Antibody mutations against a Gemmobacter sulfotransferase family protein

The target is a sulfotransferase family protein from Gemmobacter, possibly a single domain of it.

Target sequence: MPVYTIAGRRILFVHVPKTGGMAISAALQQAGDMRFDAPVRHDGHRFQPRHAAADTITSFYDTDWFDFIFLVVRDPVARAVSEYRYQRRKSGLHLARLIGFDTWLARALSRSAKDPSHRDNHFRPQTDFLLPQAQVFRYEDGLSAPLEALSALTGLDLTARLALRNPSPEPPFTPSDRSLDRLATAYRRDFETFGYPRPCP

Starting antibody Fv, numbered sequentially along each chain: VH: QVQLQQSGAELVKPGASVKISCKASGYTFDYYTINWVKQRPGKGLEWIGQIYPGGGLTNYNGKFKGKATLTADKSSSTAYMQFSSLTSEDSAVYFCAREDLDTQRGLEYWGQGTTLTVSS VL: DIQMTQTTSSLSASLGDRVSISCRASQDVDDDLNWYQQKPDGTVKLLIHYISSLHSGVPSRFSGSGFGTDYSLTITNLEQEDIATYFCQQDNSSPWTFGAGTKLEIK

Folding the sequences together gives this model.
Amino acid sequence: MPVYTIAGRRILFVHVPKTGGMAISAALQQAGDMRFDAPVRHDGHRFQPRHAAADTITSFYDTDWFDFIFLVVRDPVARAVSEYRYQRRKSGLHLARLIGFDTWLARALSRSAKDPSHRDNHFRPQTDFLLPQAQVFRYEDGLSAPLEALSALTGLDLTARLALRNPSPEPPFTPSDRSLDRLATAYRRDFETFGYPRPCP
Amino acid sequence: QVQLQQSGAELVKPGASVKISCKASGYTFDYYTINWVKQRPGKGLEWIGQIYPGGGLTNYNGKFKGKATLTADKSSSTAYMQFSSLTSEDSAVYFCAREDLDTQRGLEYWGQGTTLTVSS
Amino acid sequence: DIQMTQTTSSLSASLGDRVSISCRASQDVDDDLNWYQQKPDGTVKLLIHYISSLHSGVPSRFSGSGFGTDYSLTITNLEQEDIATYFCQQDNSSPWTFGAGTKLEIK
Repeated sequence: MPVYTIAGRRILFVHVPKTGGMAISAALQQAGDMRFDAPVRHDGHRFQPRHAAADTITSFYDTDWFDFIFLVVRDPVARAVSEYRYQRRKSGLHLARLIGFDTWLARALSRSAKDPSHRDNHFRPQTDFLLPQAQVFRYEDGLSAPLEALSALTGLDLTARLALRNPSPEPPFTPSDRSLDRLATAYRRDFETFGYPRPCP
Repeated sequence: QVQLQQSGAELVKPGASVKISCKASGYTFDYYTINWVKQRPGKGLEWIGQIYPGGGLTNYNGKFKGKATLTADKSSSTAYMQFSSLTSEDSAVYFCAREDLDTQRGLEYWGQGTTLTVSS
Repeated sequence: DIQMTQTTSSLSASLGDRVSISCRASQDVDDDLNWYQQKPDGTVKLLIHYISSLHSGVPSRFSGSGFGTDYSLTITNLEQEDIATYFCQQDNSSPWTFGAGTKLEIK
């Protein structure tokens, strides 16, 4: 999970998988460095996974230390499709290249129900990343929005650093009615908390 | 307990063929990929390719296409790598390693390695 | 092919030290960056997957970080058993490629 100091401001970007975080992190990395001077709890495990959920973050950090905490969330259906397309673009033999989206999703959600950290939180509900102090941005509103907020905070123009990372995706498709039901159930809190329309079969 | 037990060291002449085995135990062989990795002395690691025994699928590093052939026998839970037309450049330690094609958490379990020496 | 560069081929440190081993990819590898440990007897173990996620059974004194093209493995409170060669590896694009390794020695 990226911790930055930019123009003297202490920033925590809670990196939810498949919500445009790579573009955000690239912009932050050009403007500042990852910081190690954030107060950390030295008890037990010092592991800091890139996609740490809120409970892991609070176990490592005093979140009051940060000047700005934010995350980017995304429509849960679009996020699941993005994960499938990401896995299909990965080289090597893996399930996303061997089976279709509906079968892949059913297996992924079943494994995530048994182990919420399955695939390093890539299937974890986005509400699990939400800290009380965090400002929430929606992917659908554009990735310039969080960078504009950071630019106002730091006095730097961070929006000029935004770049698209792989602008040639596979053609769009619509998940089956069965898959939409699975997503609506598994990510119910995401739809409700972040104001996304629940999919209707 | 997951184990990958490789066949013993091989000393062969240039131009020969060799077949190295990797016997799996402690898990369902058909559900995971077996990857093969080459290590020459003082060199890093090179990925050769992978086999998915459950589907009979292979994927090769292009550098090793035509040189290495990956096969698997599901009834004995054993993966094989066969080299043809051996040269001194093929002298190395060869590892097999398992990856879960669903979680994709890297090469989680490794065999002990098989030393291949090609000498004239 | 994606080239993985570990510029430090060997590193000497004392027991109890903190060390960091660097790895640079020739292009962004997303989350697909792993670290392996090879002991002097030749045995290889996965330490870290997805840049920073510890593999089961790996001591918490190991940590991984990085983004874009620059990655690091950090070991704190070095112990005698940490004598090994450490490799970064990408599995984003075929062929999967490894760094040349960084050999860690204890003074």

All structures and binding changes here are computed predictions, unconfirmed by measurement.

Problem: Is the heavy D102R + light N92P variant predicted to lose affinity for the target?

Solution: Yes, a great deal, and no reliable bound structure emerges. Heavy D102 forms a salt bridge with target R111, so arginine there probably turns attraction into repulsion. Light N92 makes a backbone hydrogen bond with target S91, which proline could disrupt. The starting design stays.

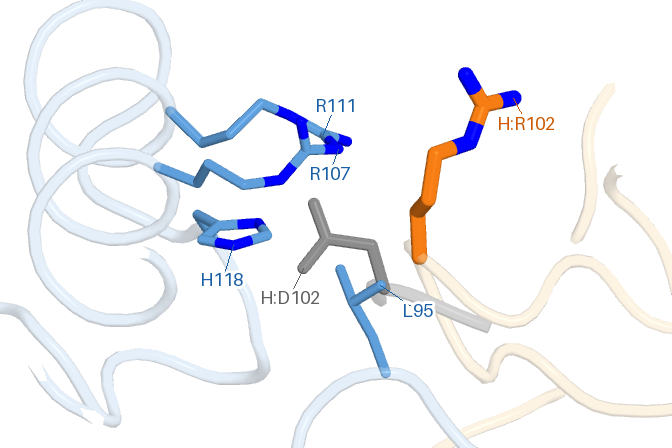
Heavy D102R near target L95, R107 and R111, with the old side chain gray, the new one orange and target residues blue. In every panel, a dashed line is a polar contact in that particular model; only those that persist from model to model count as bonds in the text.

Problem: Would light D91E + S94K be a predicted gain or loss for binding?

Solution: A predicted loss, so the starting design stays. Glutamate keeps the charge of light D91 yet loses its salt bridge with target K90, suggesting that side-chain length matters here. Light S94 and N92 also give up their hydrogen bonds to target S91.

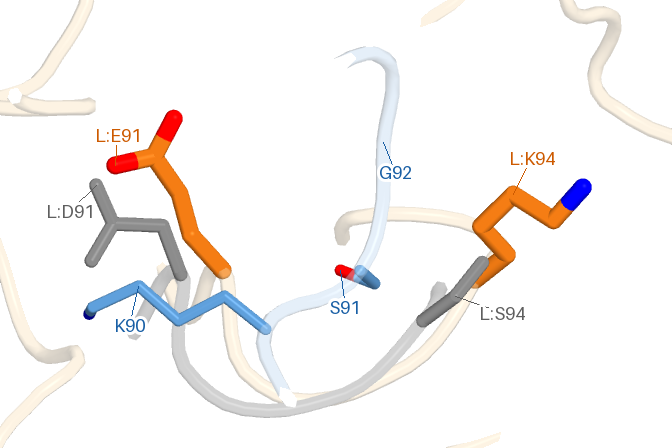
Light D91E + S94K near target K90, S91 and G92.

Problem: Describe the change in predicted affinity from heavy T103E + light V29T + light S56I.

Solution: Predicted affinity rises, and all three mutations are carried forward. In CDR-H3, heavy T103 only grazes the target, whereas the longer glutamate hydrogen-bonds to target H118 and the backbone of R119, despite the like charge of target D115 nearby. The antibody shifts, and heavy R105 gains a salt bridge with that aspartate. Neither light position makes lasting contact, so the glutamate is a plausible cause, though it is not tested alone.

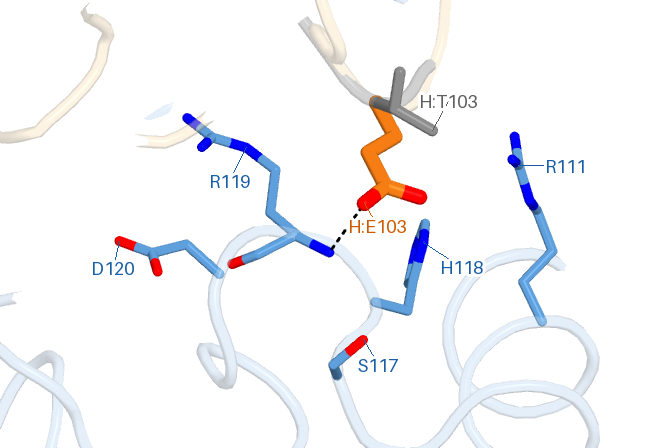
Heavy T103E near target R111, H118, R119 and D120.

Problem: Is heavy T33L + L101I expected to weaken or strengthen binding?

Solution: It strengthens predicted binding and becomes the best design so far. Heavy L33 rests against target L93 as threonine did, now pairing two hydrophobic side chains. Heavy I101 keeps the contacts with target H94 and L95, including a backbone hydrogen bond, but loses L93 and L98. These contacts do not clearly explain the gain.

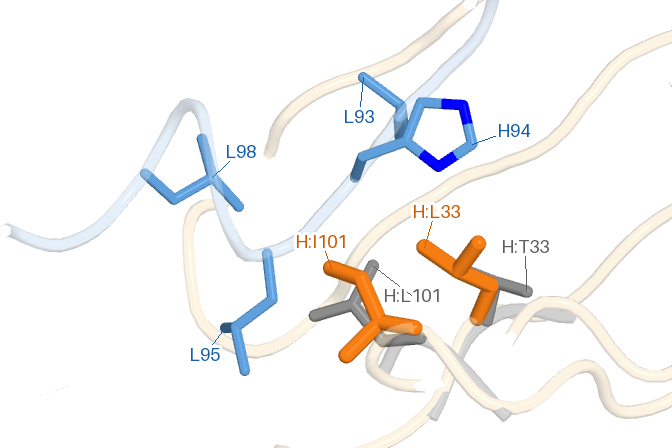
Heavy T33L + L101I near target L93, H94, L95 and L98.

Problem: Is heavy L57A + D100N worth synthesizing if my goal is tighter binding?

Solution: No, it is predicted to bind far worse than the best design so far. Heavy L57 in CDR-H2 covers target L93 and L98, which alanine hardly reaches. Neutral asparagine loses the salt bridge from heavy D100 to target R111, and the antibody shifts. Either loss could contribute.

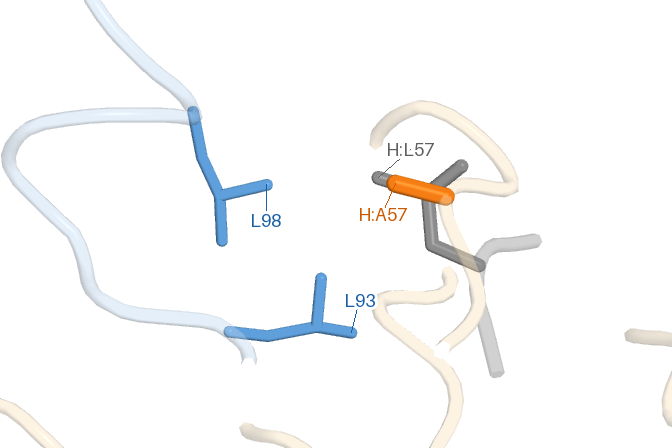
Heavy L57A near target L93 and L98.

Problem: In predicted binding, is heavy Q50M + heavy E103G + light D31Y an improvement or a regression over the best design so far?

Solution: A large predicted regression. Methionine still touches target L93 but cannot replace the hydrogen bond from heavy Q50 to its backbone. Glycine removes heavy E103's hydrogen bonds and the salt bridge it now makes with target R111. Tyrosine lies against target R50 without light D31's salt bridge. All three remove polar pairings, and their costs cannot be separated.

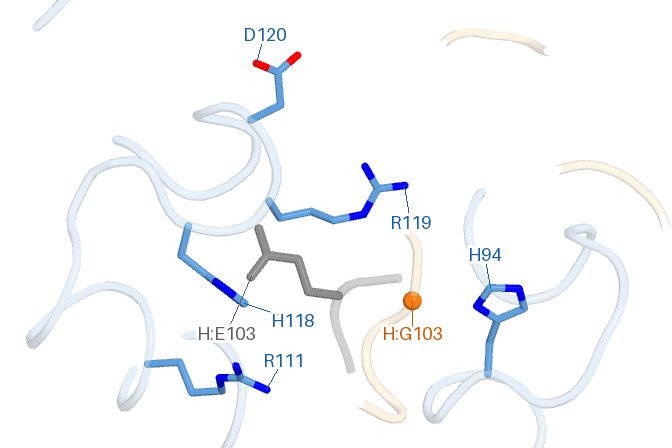
Heavy E103G near target R111, H118 and R119.

Problem: Does the heavy I101F + light D31M variant lose predicted affinity?

Solution: Yes, predicted affinity drops sharply, and the variant is set aside. Phenylalanine keeps heavy I101's contacts and adds target L93 and L98. Methionine in CDR-L1 stays against target R50 but has no charge to pair with it. The extra hydrophobic contact may not repay the lost salt bridge, or the ring may itself fit poorly.

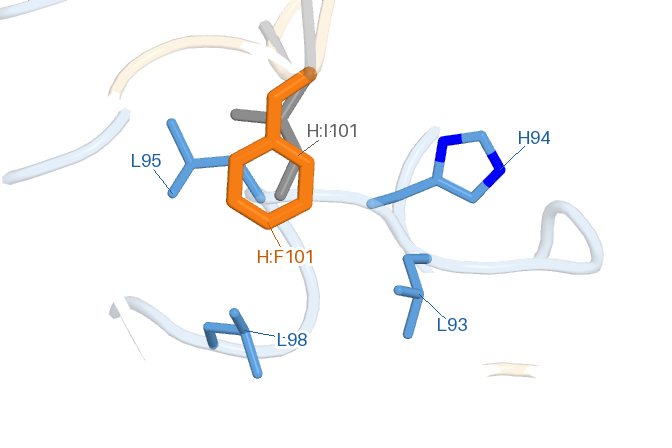
Heavy I101F near target L93, H94, L95 and L98.

Problem: Would heavy Q50W + I101T + E103Q be a gain or a loss in the predictions?

Solution: A large predicted loss, with no dependable placement on the target, so the variant is dropped. Tryptophan may be too bulky where heavy Q50 meets the backbone of target L93. Threonine offers target L95 less hydrophobic surface, and glutamine lacks the charge that pairs heavy E103 with target R111.

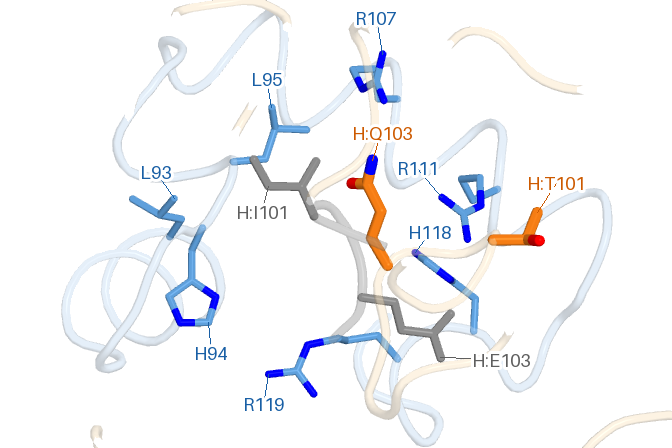
Heavy I101T + E103Q, overlaid on the earlier design's pose, near target H94, L95, R111 and H118.

Problem: How does predicted affinity change with heavy N59G + heavy I101F + light Y50M?

Solution: Predicted affinity falls steeply, leaving the best design so far unchanged. Glycine gives up most of heavy N59's contact with target L93. Phenylalanine reaches target L98 but loses H94 and the backbone hydrogen bond to L95. Methionine touches target D120 but lacks the hydroxyl that bonds light Y50 to target R119. A new salt bridge between light D30 and target R50 apparently cannot compensate.

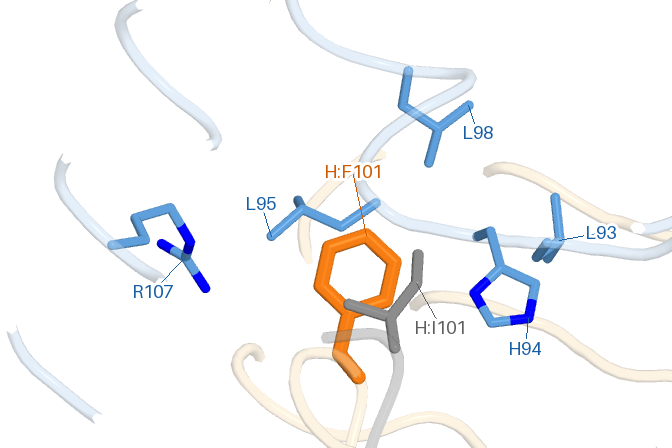
Heavy I101F near target H94, L95 and L98.

Problem: Does light D31L + N92H weaken or strengthen modelled binding?

Solution: It greatly weakens modelled binding and is not kept. Histidine, like light N92, only brushes target S91. Leucine stays against target R50 but loses the salt bridge. Tyrosine, methionine and leucine at light 31 all accompany large losses, suggesting that the negative charge matters despite nearby target D120, although none is tested alone.

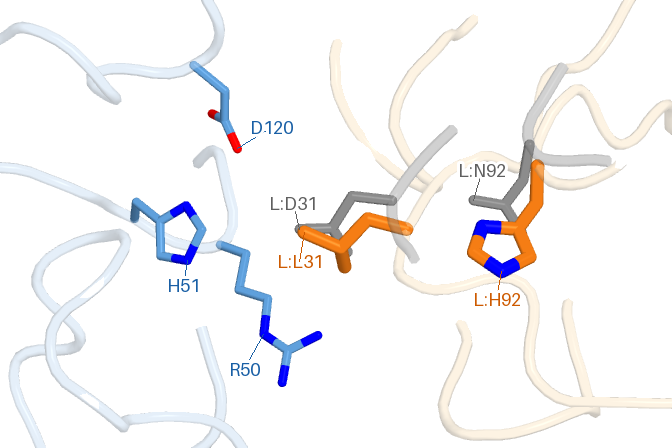
Light D31L + N92H near target R50, H51 and D120.

Problem: Do the predictions make heavy L57W + T58I worth synthesizing for tighter binding?

Solution: No, it is expected to bind worse than the best design so far. Tryptophan covers target L93 and L98 as leucine does, and heavy 58 hardly meets the target either way. The added bulk finds no new partner, but the contacts leave the decline unexplained.

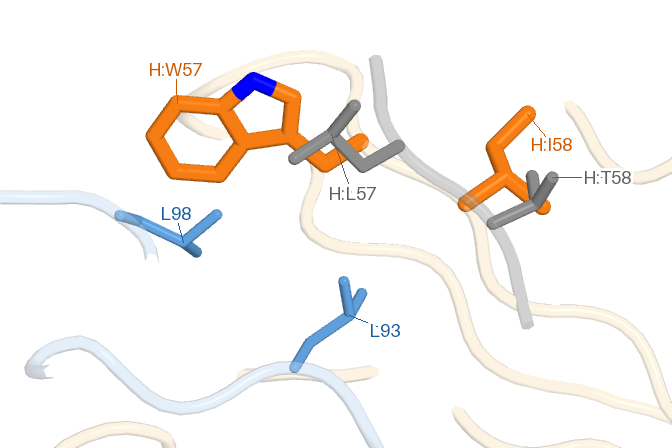
Heavy L57W + T58I near target L93 and L98.

Problem: Is heavy I101R + light W96S a predicted improvement or regression over the best design so far?

Solution: A predicted regression. Arginine keeps the backbone hydrogen bond to target L95 but loses the packing on H94 and L95, and brings positive charge near target R107. Serine is too small to replace light W96 against target S91 and G92. Heavy L57 and D100 also lose their contacts. Both charge repulsion and thinner packing may contribute.

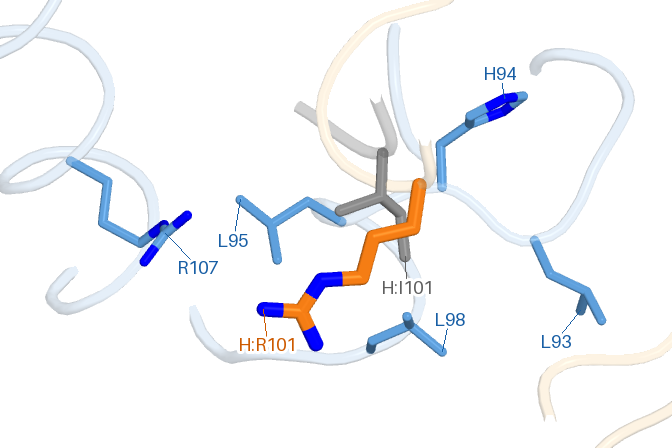
Heavy I101R near target H94, L95 and R107.

Problem: Is the heavy F29S + I101L variant expected to lose affinity?

Solution: No, it gains a great deal of predicted affinity and becomes the best design so far. The restored leucine sits against target H94 and L95, without the backbone hydrogen bond. Heavy F29 has no lasting target contact and serine only grazes target R107, but heavy Y31 now settles against target L95, I99 and R107. Removing the phenylalanine may let CDR-H1 rearrange, though neither mutation is isolated. The gain comes despite heavy D100 losing its salt bridge and heavy L57 leaving target L98.

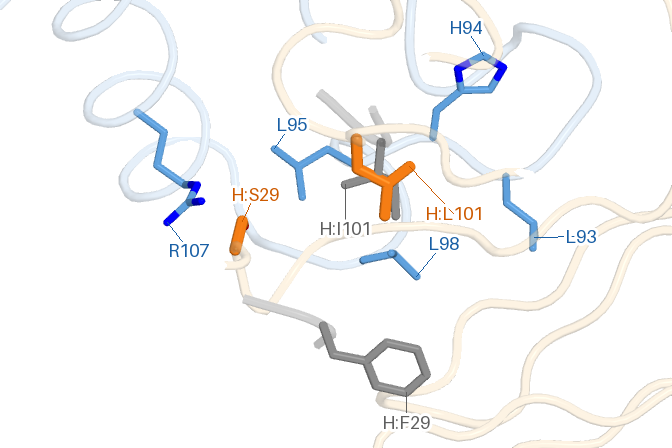
Heavy F29S + I101L near target H94, L95 and R107.

Problem: Would heavy L33T + light N92D be a gain or a loss for computed binding?

Solution: Neither; computed binding is about the same, and the variant is not adopted. Threonine still touches target L93. Aspartate turns light N92's glancing contact into a salt bridge with target K90, while heavy L101 loses target H94. The effects may cancel, or each may be small.

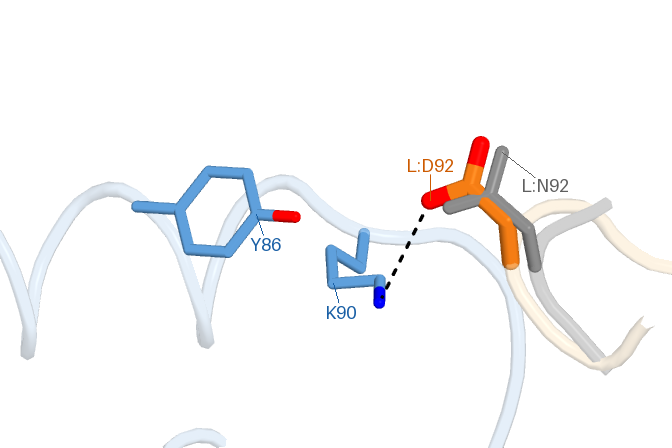
Light N92D near target Y86 and K90.

Problem: Describe the change in predicted affinity from heavy L101M + D102A.

Solution: Predicted affinity holds roughly steady, so the best design so far stays. Flexible methionine keeps target H94 and L95 and adds L98. Alanine gives up heavy D102's salt bridges with target R107 and R111, while heavy E103 gains packing on R111. The aspartate therefore seems dispensable here, perhaps because these new contacts offset its loss.

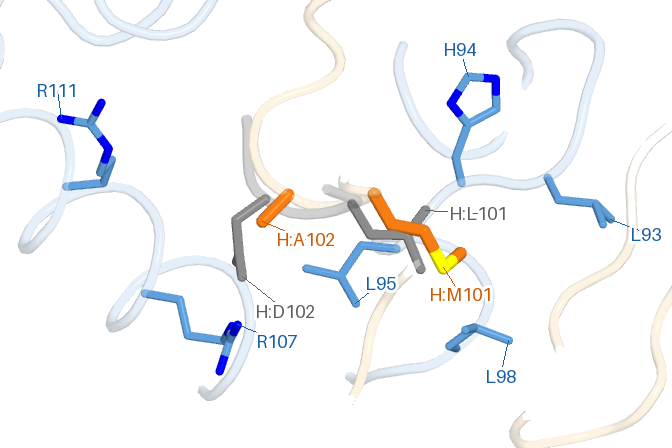
Heavy L101M + D102A near target L95, L98, R107 and R111.

The best design overall carries heavy F29S + T33L + T103E and light V29T + S56I. It is predicted to bind far better than the start, with a confidently modelled interface.

Final sequence: VH: QVQLQQSGAELVKPGASVKISCKASGYTSDYYLINWVKQRPGKGLEWIGQIYPGGGLTNYNGKFKGKATLTADKSSSTAYMQFSSLTSEDSAVYFCAREDLDEQRGLEYWGQGTTLTVSS VL: DIQMTQTTSSLSASLGDRVSISCRASQDTDDDLNWYQQKPDGTVKLLIHYISSLHIGVPSRFSGSGFGTDYSLTITNLEQEDIATYFCQQDNSSPWTFGAGTKLEIK

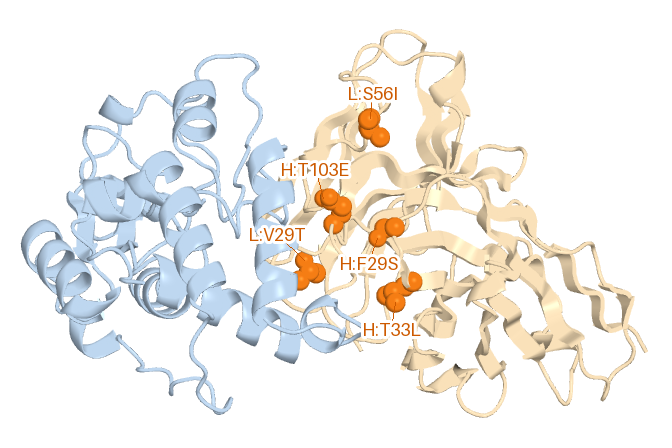
The final complex, with the target pale blue, the antibody pale orange and side chains that differ from the start as orange spheres.

The predictions favor covering target L93, L95, L98 and I99 with heavy Y31, Y52 and L57 and a medium hydrophobic side chain at heavy 101, with heavy Q50 bonding to the target backbone. Around this patch they favor matched charges: heavy E103 for target R111, heavy R105 for target D115, and light-chain aspartates, including D31 and D32, for target R50 and K90. Light Y50 suits target R119, and light W96 the S91–G92 loop. Small serine at heavy 29 accompanies the largest predicted gain.

Judging from combined mutations, the predictions disfavor arginine at heavy 101 or 102, phenylalanine at heavy 101, alanine or tryptophan at heavy 57, and removing the charge at heavy 103 or light 31.